# Design review: a minibinder against a Bacillaceae STAS domain-containing protein

The starting design is an 88-residue minibinder that rests its third and fourth helices, and the loop between them, against a STAS domain-containing protein from Bacillaceae. All structures and binding effects described here are computed, not measured.

Target sequence, possibly one domain of the full protein: MAKIENMTDNGGYVIDVKVTSKTVYMNVVGAFTPDQADKFHQDYEKQIGSISTIDYVLQVDCKDMKVINQEMTPKLTQSFELYKKSGFKKIEFLINNNVVIKMQLNRIAKTVDLPNYEIIGA

Starting binder sequence: SKIKELLEKLENGKVLELSDEDFKLLVKYAAGPPSEGLSDEDFKEIKRRIRDEHAEELPIMSFEDQIGMLVALAKLVKKEKEAREANQ

The target presents a helix carrying the hydrophobic Val99, Val100 and Met103, followed by the polar Gln104 and Arg107. Binder His54, Met61 and Met69 gather around Val100, and binder Leu73 meets Val99. Further along, binder Asp65 lies against Met103, hydrogen-bonds to Gln104 and forms a salt bridge with Arg107, which also pairs with binder Glu64.

Target loops supply the rest of the site. Binder Glu57 rests on target Val67 and hydrogen-bonds to Asn98, binder Ile60 covers target Val67 and Asn69, and binder Ser62 touches target Gln70. Each trial is compared with the baseline, the best design up to that point.

## 1. His54→Asn

The binder is changed by His54→Asn in helix 3, and predicted binding is impaired. The histidine sits against target Val100, whereas asparagine only grazes Asn98, Val99 and Val100. A small polar amide is probably a poorer cover for valine than the broader ring. His54 stays.

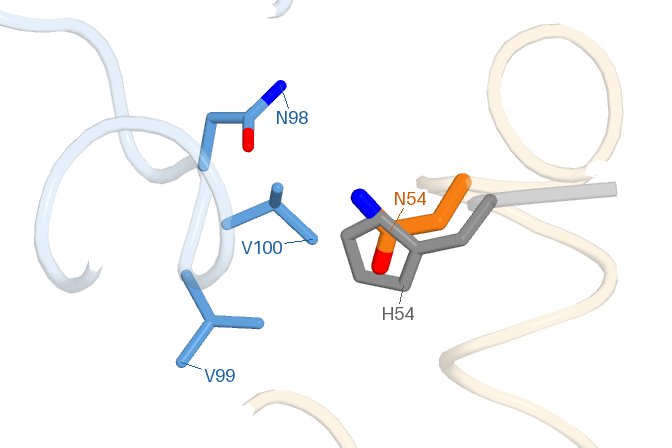
His54→Asn beside target Asn98, Val99 and Val100, with the old side chain in gray, the new one in orange and target residues in blue. These views use one predicted model apiece and draw its polar contacts as dashes; the discussion ignores those that don't recur across predictions.

## 2. Met61→Ala

The Met61→Ala variant is set against the baseline, and its computed binding is far inferior. Met61 reaches from the binder's loop to target Val100; with alanine there, the binder cannot be placed reliably. Trimming the side chain to a methyl group probably leaves a gap in the hydrophobic contact, and the mutation is dropped.

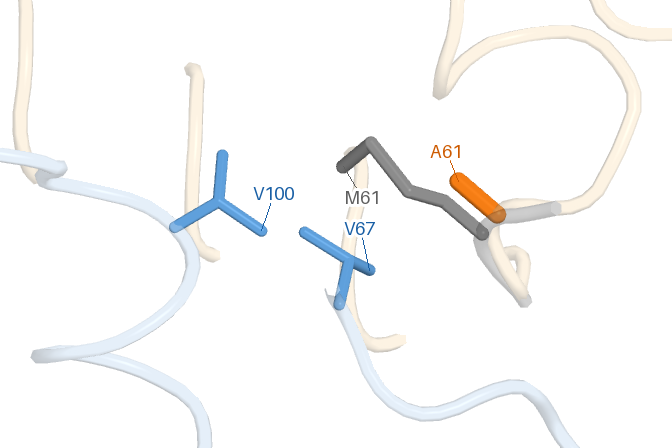
Met61→Ala overlaid on the baseline pose, near target Val67 and Val100.

## 3. His54→Tyr, Met61→Ala and Asp65→His

The variant with His54→Tyr, Met61→Ala and Asp65→His is predicted to bind much less strongly. No dependable complex emerges, so the new contacts are unknown. The first two mutations alter residues that cover target Val100, and the third removes the helix 4 carboxylate that engages target Gln104 and Arg107. Ala61 is damaging alone, so this result says little about the other two. None is kept.

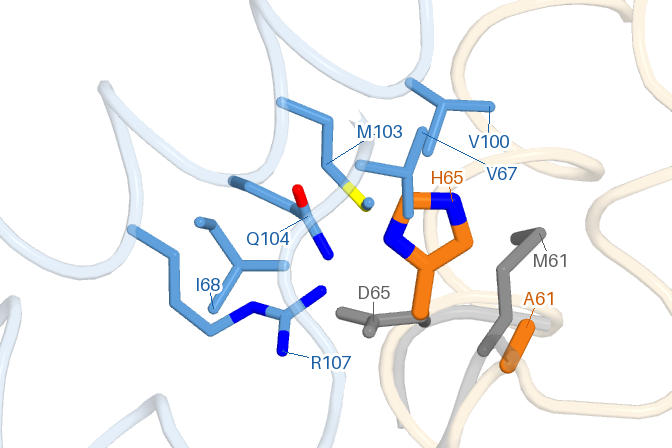
Asp65→His and Met61→Ala overlaid on the baseline pose, with target Val67, Val100, Gln104 and Arg107.

## 4. His54→Met

Changing the binder by His54→Met brings a large loss in predicted binding. Methionine might seem a natural partner for target Val100, which the histidine contacts, yet the variant has no well-defined position on the target. Together with the asparagine result, this suggests that the ring's shape or polarity matters and that hydrophobicity alone is not enough. The baseline stands.

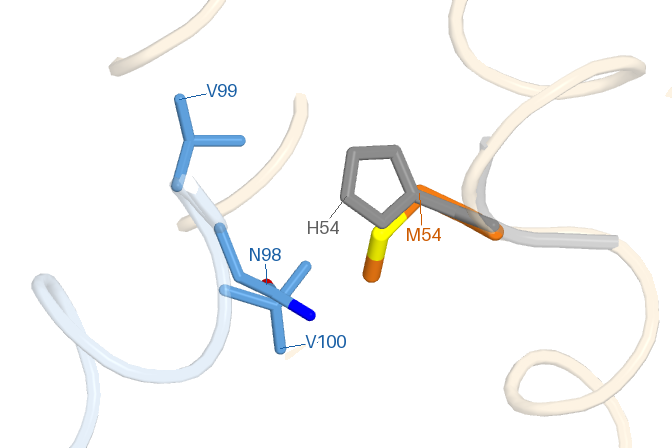
His54→Met overlaid on the baseline pose, beside target Asn98, Val99 and Val100.

## 5. Glu57→Met

Compared with the baseline, the Glu57→Met variant is far inferior in modelled binding. Glu57, in helix 3, both leans on target Val67 and hydrogen-bonds to target Asn98. Methionine offers a similar reach but cannot replace the carboxylate as a hydrogen-bond partner. That is a plausible cause, although the variant's placement is too uncertain to confirm it. Glu57 is retained.

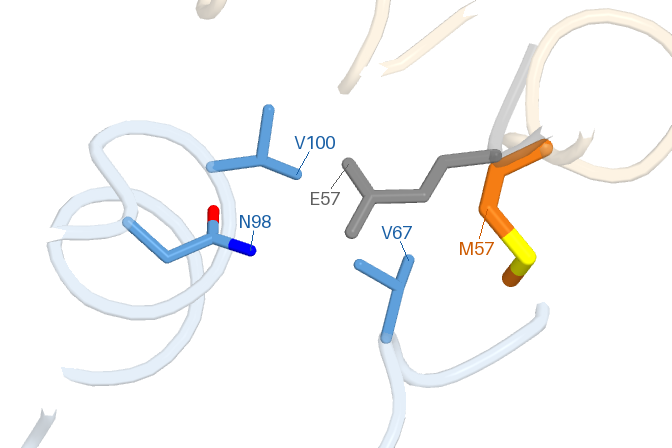
Glu57→Met overlaid on the baseline pose, with target Val67, Asn98 and Val100.

## 6. Glu64→Gln

The Glu64→Gln variant is expected to bind more strongly. In helix 4, Glu64 lies against target Arg107 and forms a salt bridge with it; glutamine keeps the contact and gives up the bridge. The contacts alone do not explain the gain. Since binder Asp65 also pairs with Arg107, a second acid may add little while being costly to strip of water. Gln64 enters the baseline.

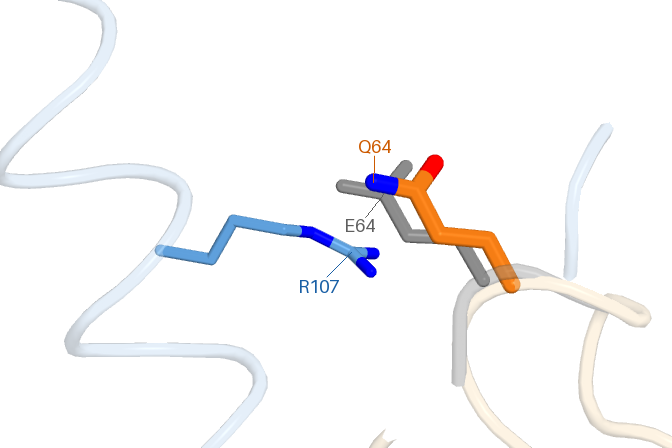
Glu64→Gln next to target Arg107.

## 7. Ser62→Asn

The binder's loop is changed by Ser62→Asn, and weaker predicted binding follows. Serine touches target Gln70, and asparagine keeps that contact while adding a hydrogen bond, so the contacts give no evident reason for the loss. An exposed hydrogen bond may merely replace one to water, and the larger residue may suit the loop less well. Ser62 stays.

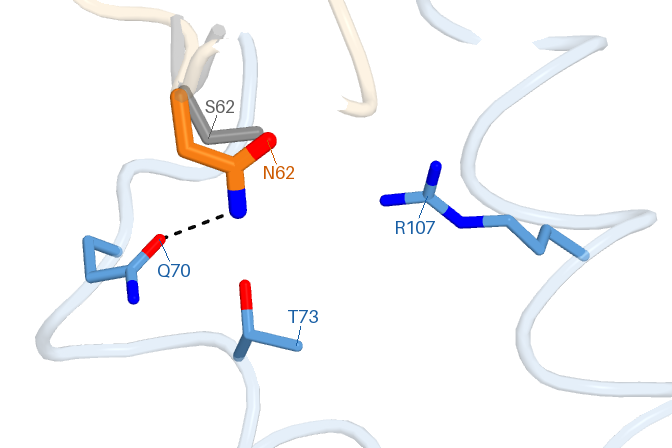
Ser62→Asn with target Gln70, Thr73 and Arg107.

## 8. Pro34→Tyr

The Pro34→Tyr variant is set against the baseline, and its computed binding is about the same. Position 34 lies in another binder loop, where neither residue makes a lasting contact with the target. The contact between binder Ser62 and target Gln70 disappears without an apparent net cost. The mutation is not carried forward.

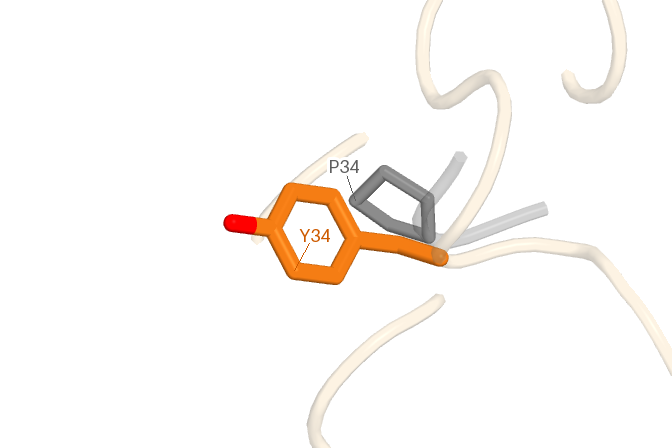
Pro34→Tyr, with no target residue close enough to be drawn.

## 9. His54→Leu, Gln64→Tyr and Asp65→Trp

With His54→Leu, Gln64→Tyr and Asp65→Trp, the binder is predicted to bind much less strongly. Its position on the target becomes uncertain. It loses the ring beside target Val100, and bulky aromatics replace the polar residues facing target Arg107. Crowding and the loss of Asp65's salt bridge and hydrogen bond are both plausible, but the effects cannot be separated. All three mutations are discarded.

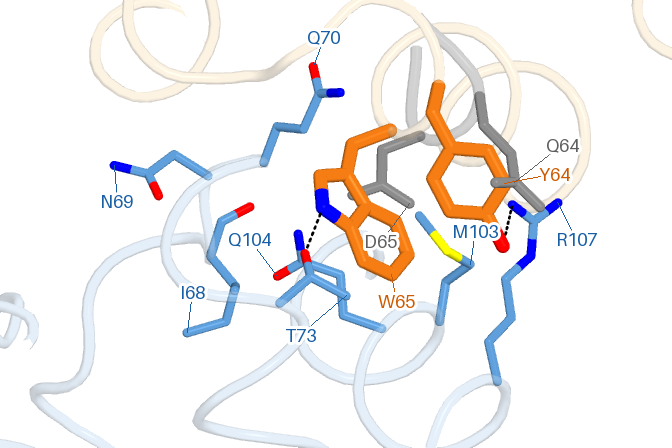
Asp65→Trp and Gln64→Tyr among target residues including Gln70, Met103, Gln104 and Arg107.

## 10. Glu57→Met on the Gln64 baseline

The binder, now carrying Gln64, is changed by Glu57→Met, and predicted binding is severely impaired. As in trial 5, no trustworthy arrangement of the complex results. The same loss in both backgrounds supports the inference that position 57 needs to offer target Asn98 a polar partner as well as cover Val67. Glu57 remains.

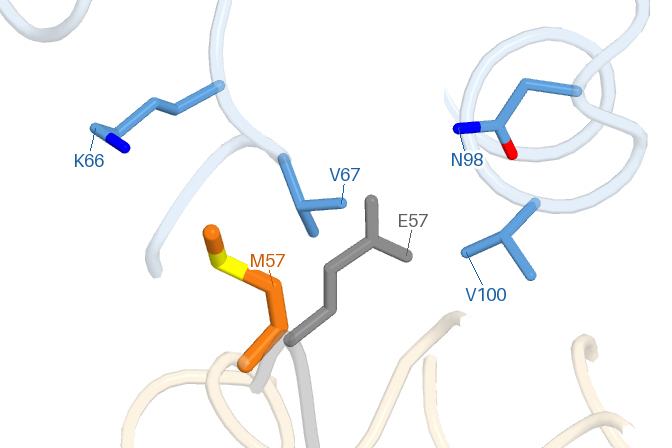
Glu57→Met with target Lys66, Val67, Asn98 and Val100.

## 11. Gln64→Glu, Asp65→Gln and Gln66→Lys

Against the baseline, the variant with Gln64→Glu, Asp65→Gln and Gln66→Lys is far inferior in modelled binding. In effect, the acid moves from position 65 to 64, and a positive charge appears at a position that had no stable target contact. The complex is too poorly defined to inspect. An acid at 64 may be unable to stand in for Asp65 at target Gln104 and Arg107, though the lysine could also contribute. The baseline is unchanged.

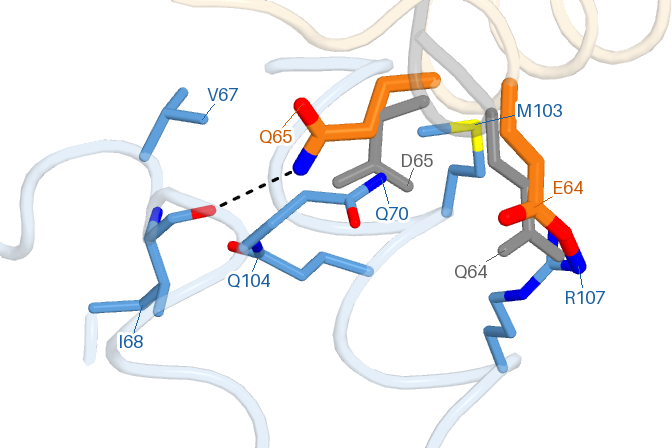
Asp65→Gln and Gln64→Glu near target Gln70, Met103, Gln104 and Arg107.

## 12. Met61→Leu, Gln64→Glu and Lys75→Glu

The variant combining Met61→Leu, Gln64→Glu and Lys75→Glu is expected to bind much more strongly. Where Met61 contacts target Val100, Leu61 lies against both Val67 and Val100, linking the target's loop and helix. Glu64 restores the salt bridge with target Arg107. Position 75, in helix 4, has no persistent target contact as either lysine or glutamate.

A branched, less flexible side chain fitted between the valines is an attractive explanation, especially as glutamate at 64 fares worse than glutamine in trial 6. However, no variant isolates Met61→Leu, and the charge reversal at 75 could act indirectly. The gain belongs to the combination, which becomes the baseline.

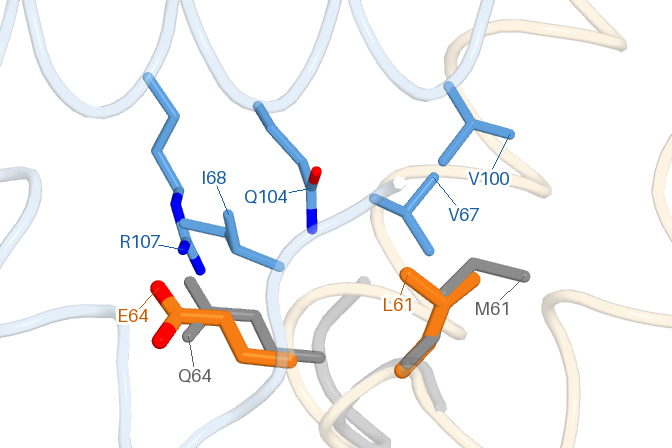
Met61→Leu and Gln64→Glu with target Val67, Ile68, Val100, Gln104 and Arg107.

## 13. Asp65→Lys

The binder is changed by Asp65→Lys, and predicted binding falls sharply. Aspartate contacts target Met103, hydrogen-bonds to Gln104 and pairs with Arg107, while the lysine variant finds no convincing placement. A long, positive side chain would be expected to repel the arginine and disrupt this network. This single mutation shows that position 65 is sensitive in its own right, and Asp65 is kept.

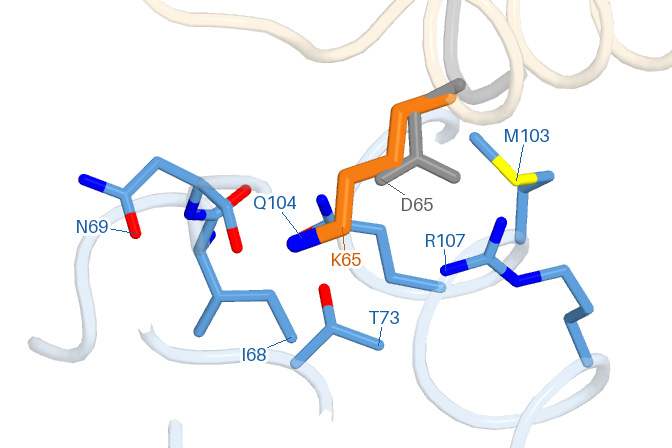
Asp65→Lys overlaid on the baseline pose, near target Met103, Gln104 and Arg107.

## 14. Ile60→Tyr, Glu64→Gln and Leu73→Tyr

The variant with Ile60→Tyr, Glu64→Gln and Leu73→Tyr is compared with the baseline, and its computed binding is far inferior. In helix 3, Ile60 covers target Val67 and Asn69, but tyrosine only brushes Asn69 and Gln70. In helix 4, Gln64 stays against target Arg107 without the salt bridge, and Tyr73 keeps leucine's contact with target Val99. The lost packing at position 60 is a likely contributor, although the other mutations may share the blame. None is adopted.

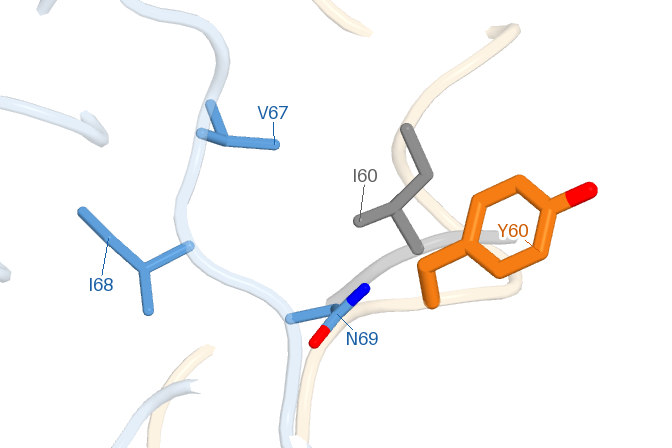
Ile60→Tyr beside target Val67, Ile68 and Asn69.

## 15. Leu61→Ile

The Leu61→Ile variant is predicted to bind about as strongly as the baseline. Isoleucine contacts target Val67 and Val100 just as leucine does, and binder His54 picks up a contact with target Val99 that brings no clear benefit. This loop position appears to accept either branching pattern in a hydrophobic side chain of this size. Leu61 stays.

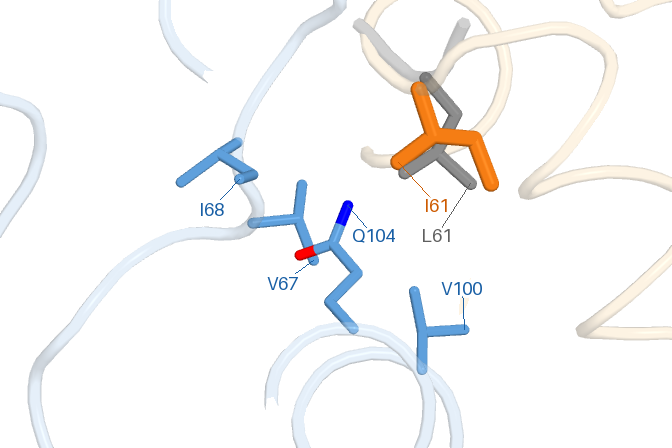
Leu61→Ile with target Val67, Ile68, Val100 and Gln104.

## 16. Ser62→His

Changing the binder by Ser62→His greatly impairs modelled binding. Both residues touch target Gln70, so the contacts do not account for the drop. Asparagine is also unfavorable here, which points to a preference for a small residue. Serine just ahead of a helix often caps it, and it may help to set the start of helix 4 in this way. Ser62 is retained.

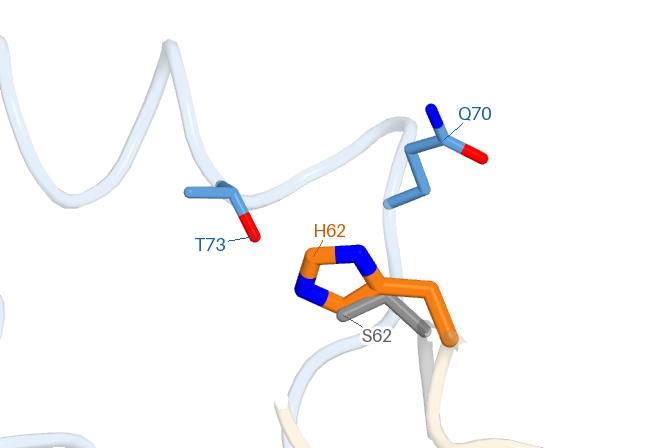
Ser62→His beside target Gln70 and Thr73.

## 17. Gly68→Tyr

Set against the baseline, the Gly68→Tyr variant is essentially indistinguishable in predicted binding. The glycine in helix 4 scarcely reaches target Met103, whereas tyrosine lies against both Met103 and Arg107. There seems to be room for a ring, but the added contact may be offset by the cost of holding it in place. The baseline keeps Gly68.

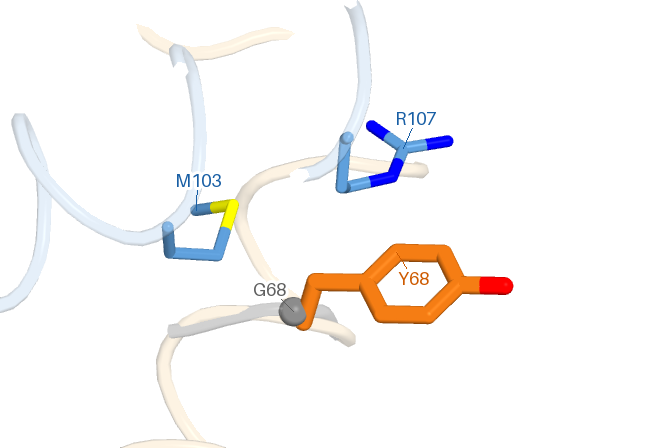
Gly68→Tyr with target Met103 and Arg107.

## The final design

The best design is the one from trial 12, with far stronger predicted binding than the start. It differs from the starting sequence by Met61→Leu and Lys75→Glu, since position 64 has returned to glutamate. Its interface is modelled with confidence and retains the starting contacts, with binder Leu61 also reaching target Val67 and binder Ala72 resting on target Met103.

Final binder sequence: SKIKELLEKLENGKVLELSDEDFKLLVKYAAGPPSEGLSDEDFKEIKRRIRDEHAEELPILSFEDQIGMLVALAELVKKEKEAREANQ

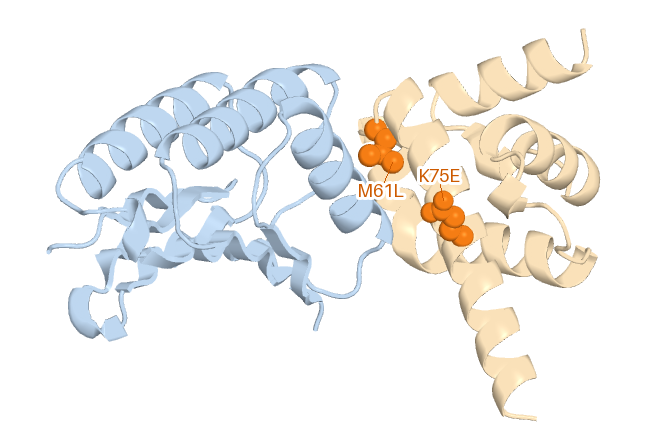
The whole final complex, with the target in pale blue, the binder in pale orange and the side chains that differ from the start as orange spheres.

## What this target wants from a binder

The predictions favor a hydrophobic center over target Val67 and Val100, flanked by polar anchors. Binder position 61 does best with leucine or isoleucine, both seen only alongside Glu64 and Glu75. Binder Ile60, Met69, Ala72 and Leu73 complete the nonpolar surface, though none is tested alone. At position 54, beside target Val100, histidine is preferred to asparagine or methionine.

The favored anchors are acidic: binder Glu57 for target Asn98, and binder Asp65 for target Gln104 and Arg107. Position 64 can take glutamate or glutamine, so its salt bridge appears dispensable, while position 62 does best as a small serine.

The predictions argue against shrinking position 61 to alanine, replacing Glu57 with a nonpolar residue, reversing the charge at 65 or enlarging Ser62. Combinations that put several aromatics into the existing interface also fare badly, and tyrosine at 34 or 68 adds nothing evident. An extra contact or hydrogen bond is not, by itself, a sign of stronger predicted binding at this site.